A minibinder for ammonia monooxygenase

The starting design is a 75-residue minibinder, modelled with its fourth strand paired along a strand of ammonia monooxygenase and neighbouring strands resting side chains on the target.

Target: MSGFVRLSPVLERSGDKIFFECPGCQMLHGINVESDAYPRWTWNGSVDRPTFQPSVLVRYPWRLLASGEREQVTCHSFVTDGRIQFLDDCTHALAGQTVDLPELES

Starting design: DLIEKIKKKALKIAKELYKKGKYGKYGFPIPQEYEDKDGIYTVYLRITKKFIKIVISRYKNNTIISHDVEEIFKN

Modelled complex:
């Protein structure tokens, strides 16, 4: 039925991937923590204060922006101890900022 | 063009779930006939009374390549 299991207010799991809400992209990022068939991130095992290594780099080849234009979007971050630190190469408004991971919607 | 086919299929599935009142989050891999040299695509759906949100992702090396579709309902 559902492929998602809530692990904490900030994390969900679906199959081999752990998901969190990215406040910069306003979309879930799913990272592989188990499968050998894909690049794998190291997870500290904490569901409340996750750390993933290495950085999470997500690219949207052309994303529909609020302006109506399509642009390439880059979201590059470190997730450490339940916070997300956006690197300066992000193309969104939170570039260079560190914030707490938001709570997932029910 | 492949991405557009995947978006259409995913949206159709999501709309049927929405019409049945089956709100929630769903994840599934794309059937193998949609695979190409760039790897396997996965689809994640978020369906609520107010919206359908879809993300389609694959890996290219260590980078996550994502595409999204959303539909917002006024009611």
């Amino acid at each position: 039925m559902s492929g998602f299991v809530r692990l904490s207010p900030v994390l969900e799991r679906s199959g081999d991937k752990i998901f969190f809400e990215c406040p910069g992209c306003q979309m879930l990022h799913g990272i592989n923590v188990e499968s050998d068939a894909y690049p794998r991130w190291t997870w500290n095992g904490s569901v409340d204060r996750p750390t993933f290594q290495p950085s999470v780099l997500v690219r949207y080849p052309w994303r529909l922006l609020a302006s109506g234009e399509r642009e390439q979007v880059t979201c590059h971050s470190f997730v450490t101890d339940g916070r997300i630190q956006f690197l300066d190469d992000c193309t969104h408004a939170l570039a260079g900022q560190t914030v707490d991971l938001p709570e997932l919607e029910s | 063009d492949l991405i557009e086919k995947i978006k259409k299929k995913a949206l159709k599935i999501a709309k049927e779930l929405y019409k049945k009142g089956k709100y929630g989050k769903y994840g599934f891999p794309i059937p193998q006939e949609y695979e190409d040299k760039d790897g396997i695509y996965t689809v994640y759906l978020r369906i609520t009374k107010k919206f359908i949100k879809i993300v389609i992702s694959r890996y290219k090396n260590n980078t996550i390549i994502s595409h999204d579709v959303e539909e917002i309902f006024k009611n």

All structures and binding effects here are computed, not measured. Each design makes one swap in the binder and is compared with the reference, the best design so far. A swap carries forward only when it yields a new reference.

1. Is there any binding penalty from valine in place of Ile64? Prediction: Yes, a large one. On strand 4, Ile64 packs against target Trp41 and Val58 and pairs its backbone with target Leu57 and Arg59. Valine leaves no reliable pose, perhaps because it fills too little space.

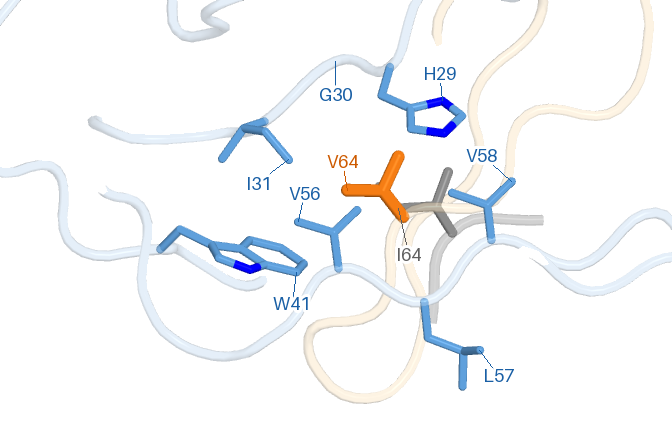
Valine (orange) in place of Ile64 (gray), with target Trp41, Leu57 and Val58 in blue. Here and below, any dashes link polar atoms that lie close in one sampled model; the description keeps to bonds found in a majority of the models.

2. What word describes binding with asparagine in place of Arg46? Prediction: Decline, and a steep one. Arg46, on strand 2, forms a salt bridge with target Glu105. The variant cannot be placed with confidence, plausibly because asparagine lacks arginine's charge and reach.

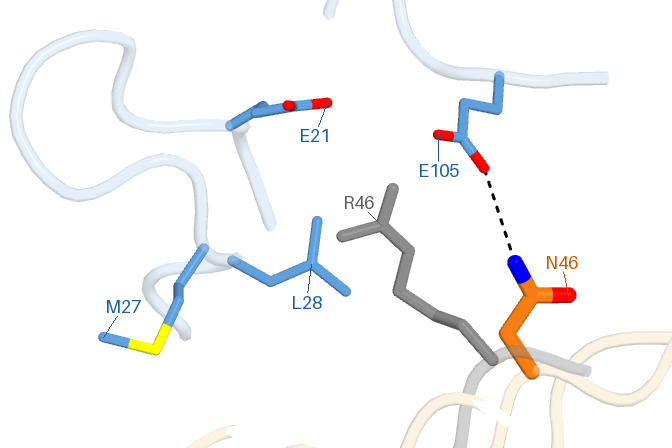
Asparagine in place of Arg46, with target Leu28 and Glu105.

3. Is leucine in place of Tyr59 bad news for binding? Prediction: Yes, binding suffers. This strand 3 tyrosine lies against target Lys17, Tyr38, Pro39 and Trp41 and hydrogen-bonds to the target's Asn32 backbone. Leucine retains only Tyr38 and Trp41, the pose shifts, and binder Thr42 loses its hydrogen bond to Lys17.

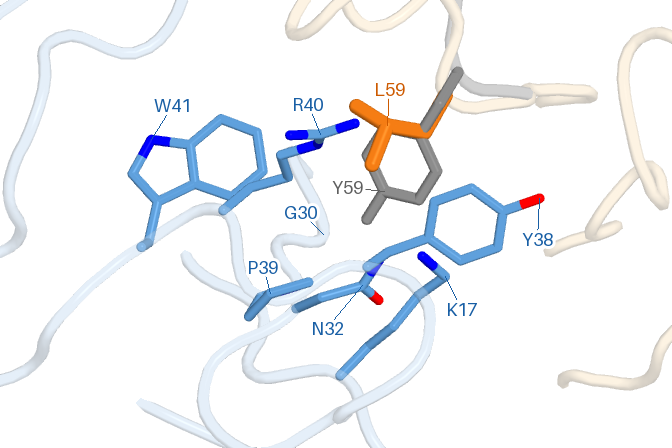
Leucine in place of Tyr59, with target Lys17, Tyr38, Pro39 and Trp41.

4. Is lysine in place of Glu70 beneficial, detrimental or neutral? Prediction: Beneficial, giving a new reference. The strand 4 glutamate has no lasting target contact, whereas lysine rests on target Met27, and binder Phe51 gains contact with target Glu105. The added packing may outweigh repulsion from nearby target Arg63.

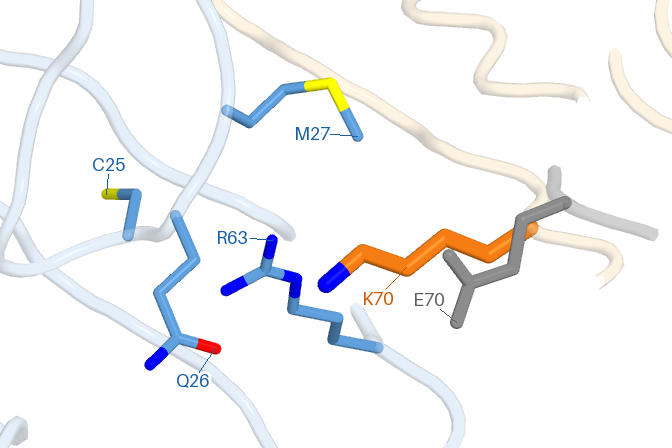
Lysine in place of Glu70, with target Gln26, Met27 and Arg63.

5. Does leucine in place of Asn61 carry a binding penalty? Prediction: Yes, a heavy one. This loop asparagine only grazes target Pro39, yet leucine leaves the binder without a dependable pose. So slight a contact does not explain the loss.

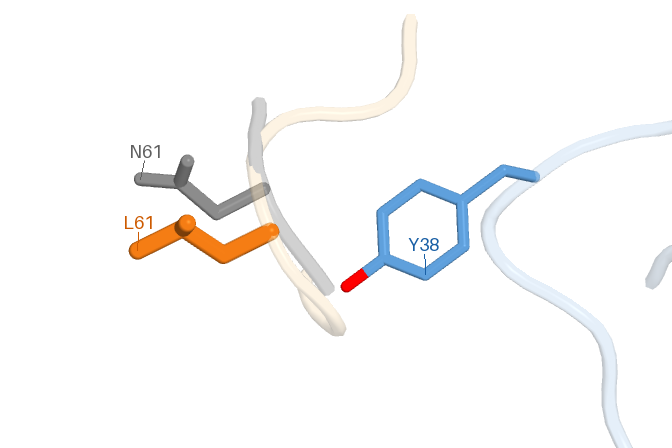
Leucine in place of Asn61, with target Tyr38.

6. What is the binding consequence of histidine in place of Tyr44? Prediction: None to speak of. Either ring on strand 2 sits against target Phe4 and Phe19, suggesting that a smaller aromatic side chain suffices.

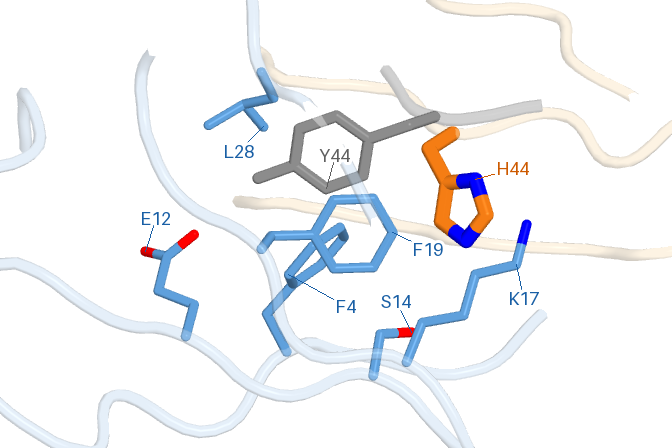
Histidine in place of Tyr44, with target Phe4 and Phe19.

7. Does lysine in place of Ile30 spell trouble for binding? Prediction: No, binding rises, and this becomes the reference. Neither loop residue touches the target steadily. Binder Tyr44 gains contact with target Ser14, while binder Lys25 lets go of target Phe4 and Glu12, losing a salt bridge. These changes leave the gain unexplained.

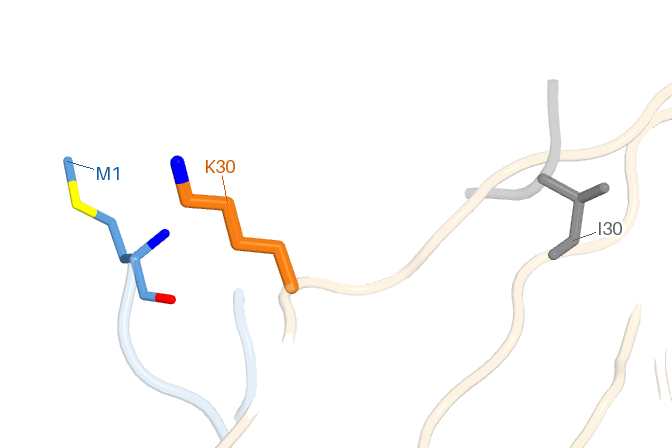
Lysine in place of Ile30, with target Met1 and the old binder laid onto the new pose.

8. Which label fits phenylalanine in place of Asn62: beneficial, detrimental or neutral? Prediction: Strongly detrimental. The loop asparagine brushes target Pro39, Trp41 and Leu57. No convincing pose emerges with phenylalanine, whose bulk may suit this loop poorly.

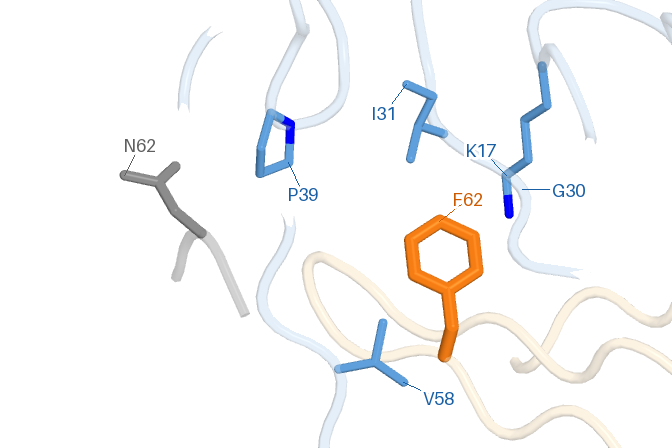
Phenylalanine in place of Asn62, overlaid on the earlier pose, with target Ile31, Pro39 and Val58.

9. Any binding penalty from tryptophan in place of Ser66? Prediction: Yes, a severe one. Ser66, on strand 4, pairs its backbone with target Arg59 and touches target Tyr60. Tryptophan keeps both and adds target His29, Gly30 and Val58. However, binder Arg46, Lys53 and Asp68 lose their packing against target Leu28, Met27 and Tyr60, respectively, so the large ring may wedge the surfaces apart.

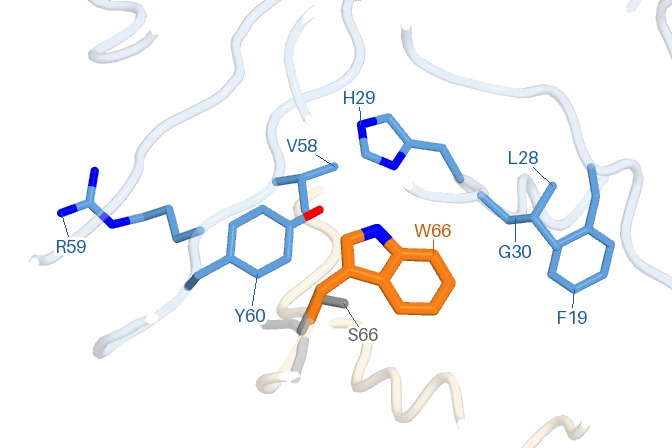
Tryptophan in place of Ser66, with target His29, Gly30, Val58 and Tyr60.

10. What word sums up binding with aspartate in place of Tyr59? Prediction: Decline, by a wide margin. The reference's tyrosine nestles against target Tyr38, Pro39 and Trp41. Aspartate yields no trustworthy pose, probably because a short, charged group matches these rings poorly.

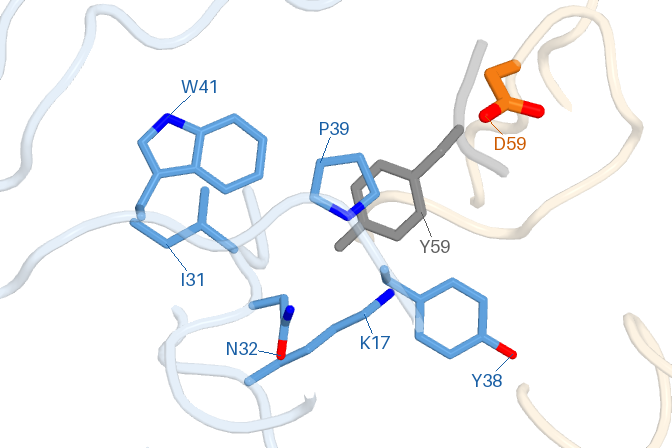
Aspartate in place of Tyr59, overlaid on the earlier pose, with target Tyr38, Pro39 and Trp41.

11. Is phenylalanine in place of Tyr59 bad news for binding? Prediction: No, it is neutral news. Phenylalanine preserves the packing against target Tyr38, Pro39 and Trp41 and also meets target Lys17. Alongside the leucine and aspartate results, this suggests that the ring matters more than the hydroxyl.

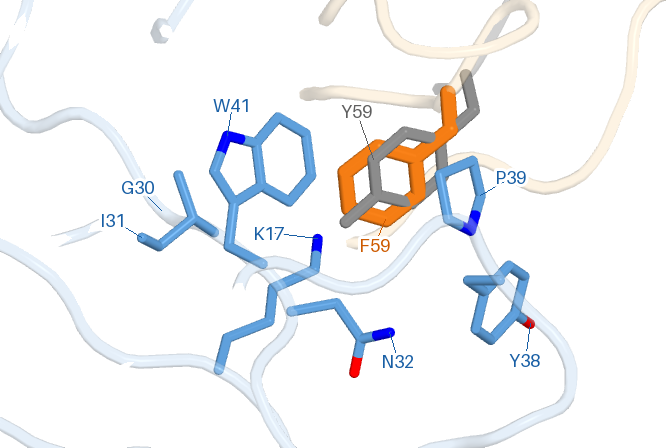
Phenylalanine in place of Tyr59, with target Lys17, Tyr38, Pro39 and Trp41.

12. Is tryptophan in place of Ile64 beneficial, detrimental or neutral? Prediction: Neutral. Tryptophan keeps isoleucine's packing and backbone pairing and reaches target Lys17, Asn32 and Tyr38, while binder Tyr44 gains a hydrogen bond to Lys17. The site seems to accept extra bulk without rewarding it.

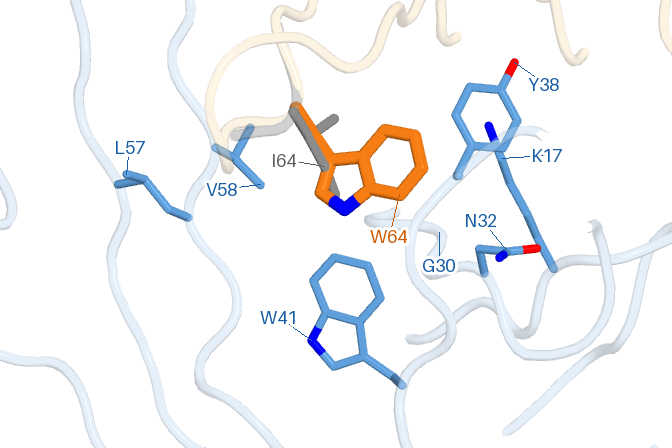
Tryptophan in place of Ile64, with target Lys17, Tyr38, Trp41 and Val58.

13. Is there a binding cost to asparagine in place of Ile64? Prediction: Yes, a large one. Isoleucine's fit against target Trp41 and Val58 gives way to an uncertain pose. Taken with valine and tryptophan, this points to a need for a hydrophobic side chain of at least isoleucine's size.

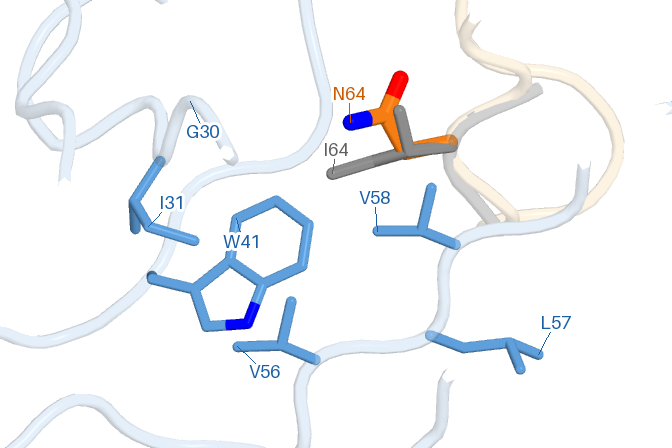
Asparagine in place of Ile64, with target Trp41 and Val58.

14. What follows for binding from glutamine in place of His67? Prediction: Decline. On strand 4, histidine leans on target Pro61, whereas glutamine merely skims target Tyr60, Pro61 and Trp62. A flat ring probably covers proline better. A new hydrogen bond from binder Glu33 to target Tyr38 does not compensate.

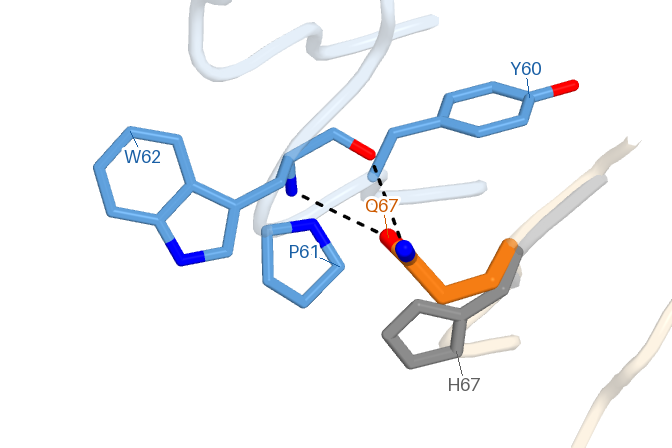
Glutamine in place of His67, with target Tyr60, Pro61 and Trp62.

15. Does valine in place of Phe28 spell trouble for binding? Prediction: No, binding improves, making this the reference. The loop phenylalanine hardly reaches target Ser2 and Gly3. Valine packs against Gly3 and forms a backbone hydrogen bond with it, perhaps because a smaller side chain lets the loop approach. Binder Tyr44 also gains a hydrogen bond to target Lys17.

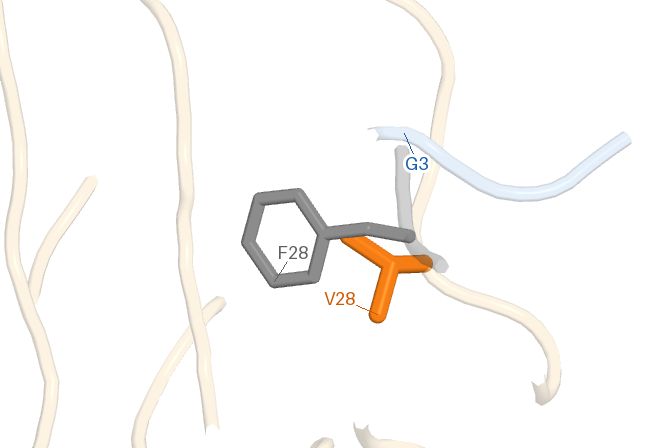
Valine in place of Phe28, with target Gly3.

16. Which label fits methionine in place of Lys7: beneficial, detrimental or neutral? Prediction: Detrimental. This helix lysine makes glancing contact with target Trp62, and methionine has no steady target partner. The contacts offer little explanation.

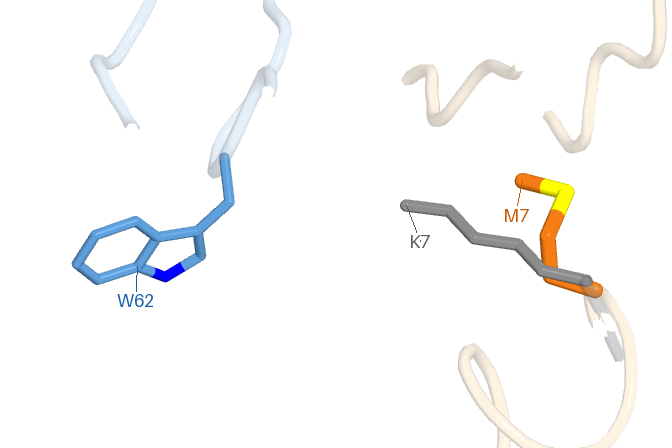
Methionine in place of Lys7, with target Trp62.

17. Any binding penalty from lysine in place of Ser57? Prediction: Yes, a major one. Ser57, on strand 3, hydrogen-bonds to target Lys17. Lysine bonds to the target's Leu28 backbone instead, binder Tyr59 picks up target Gly30, and binder Tyr44 stops packing against Lys17. A long, positive side chain may crowd or repel that target lysine.

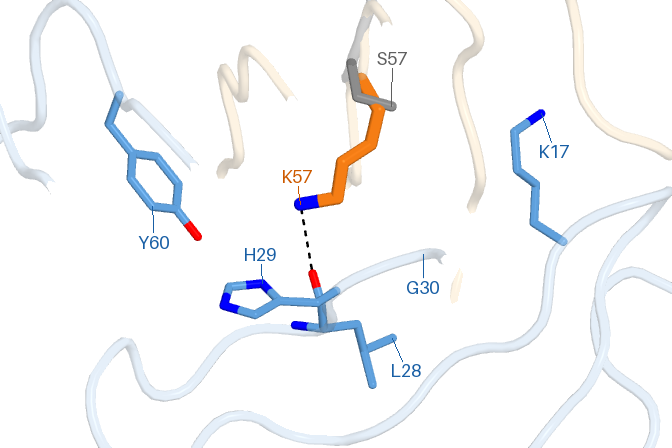
Lysine in place of Ser57, with target Lys17, Leu28 and Gly30.

18. What word describes binding with threonine in place of Ile65? Prediction: Decline, and a sharp one. Both residues contact target Pro61 from strand 4, but binder Ser57 loses its hydrogen bond to target Lys17 as contacts form elsewhere with target Ser14, Gly30 and Trp62. The smaller, more polar threonine may let the binder settle differently.

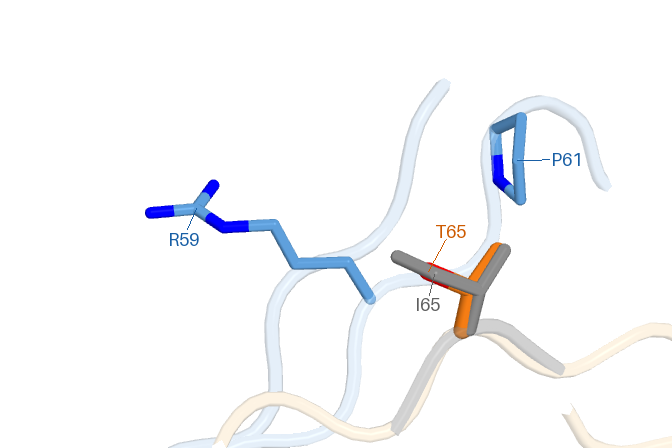
Threonine in place of Ile65, with target Arg59 and Pro61.

19. Is aspartate in place of Ser66 bad news for binding? Prediction: No, it makes little difference. Aspartate retains serine's contacts with target Arg59 and Tyr60 and adds target Val58. Binder Tyr59 gains target Tyr38, while binder Tyr44 loses its hydrogen bond to target Lys17. Unlike tryptophan, aspartate seems small enough to fit.

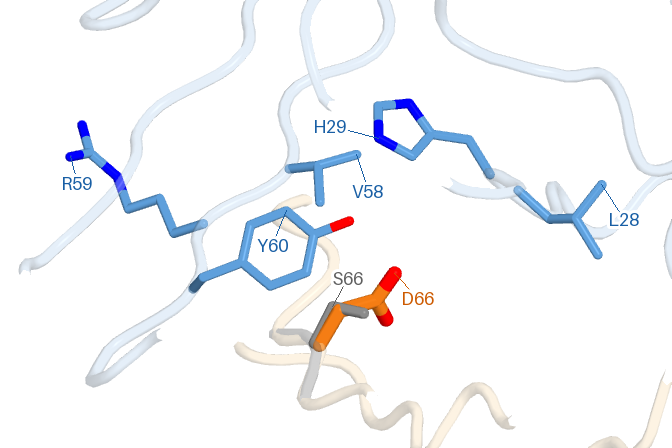
Aspartate in place of Ser66, with target Val58, Arg59 and Tyr60.

The best overall is design 15, which combines lysine in place of Glu70, lysine in place of Ile30 and valine in place of Phe28. It has a confidently modelled interface and is predicted to bind far better than the start.

Final design: DLIEKIKKKALKIAKELYKKGKYGKYGVPKPQEYEDKDGIYTVYLRITKKFIKIVISRYKNNTIISHDVKEIFKN

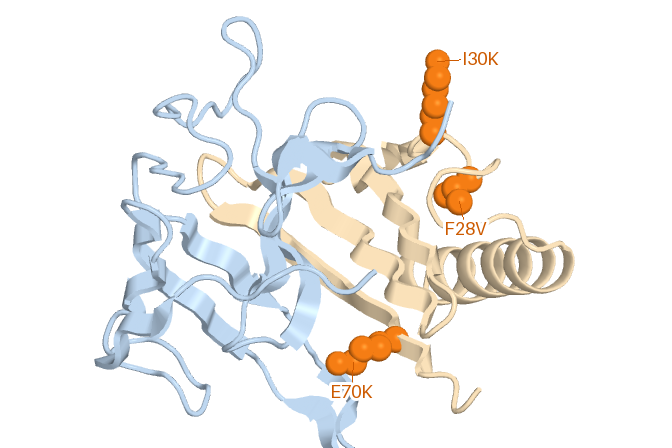
The final complex, with the target pale blue, the binder pale orange and side chains that differ from the start as orange spheres.

For this target, the predictions favor a binder whose fourth strand pairs with target Leu57 and Arg59 through positions 64 and 66. Binder position 64 does best with a hydrophobic side chain of isoleucine's size or more, and 66 with a small one, while Ile65 and His67 cover target Pro61. Aromatic rings suit binder position 59, beside target Pro39 and Trp41, and position 44, beside target Phe4 and Phe19.

Around this core, the predictions favor binder Arg46 near target Glu12 and Glu105, Ser57 facing target Lys17, Lys70 against target Met27 and Val28 against target Gly3. Lysines at binder positions 7 and 30 are preferred for less clear reasons. The computed results argue against shrinking 64 or 65, removing the ring at 59 or 67, giving up the arginine at 46, placing much larger side chains at 57 or 66, and trading the loop asparagines at 61 and 62 for bulky hydrophobic residues.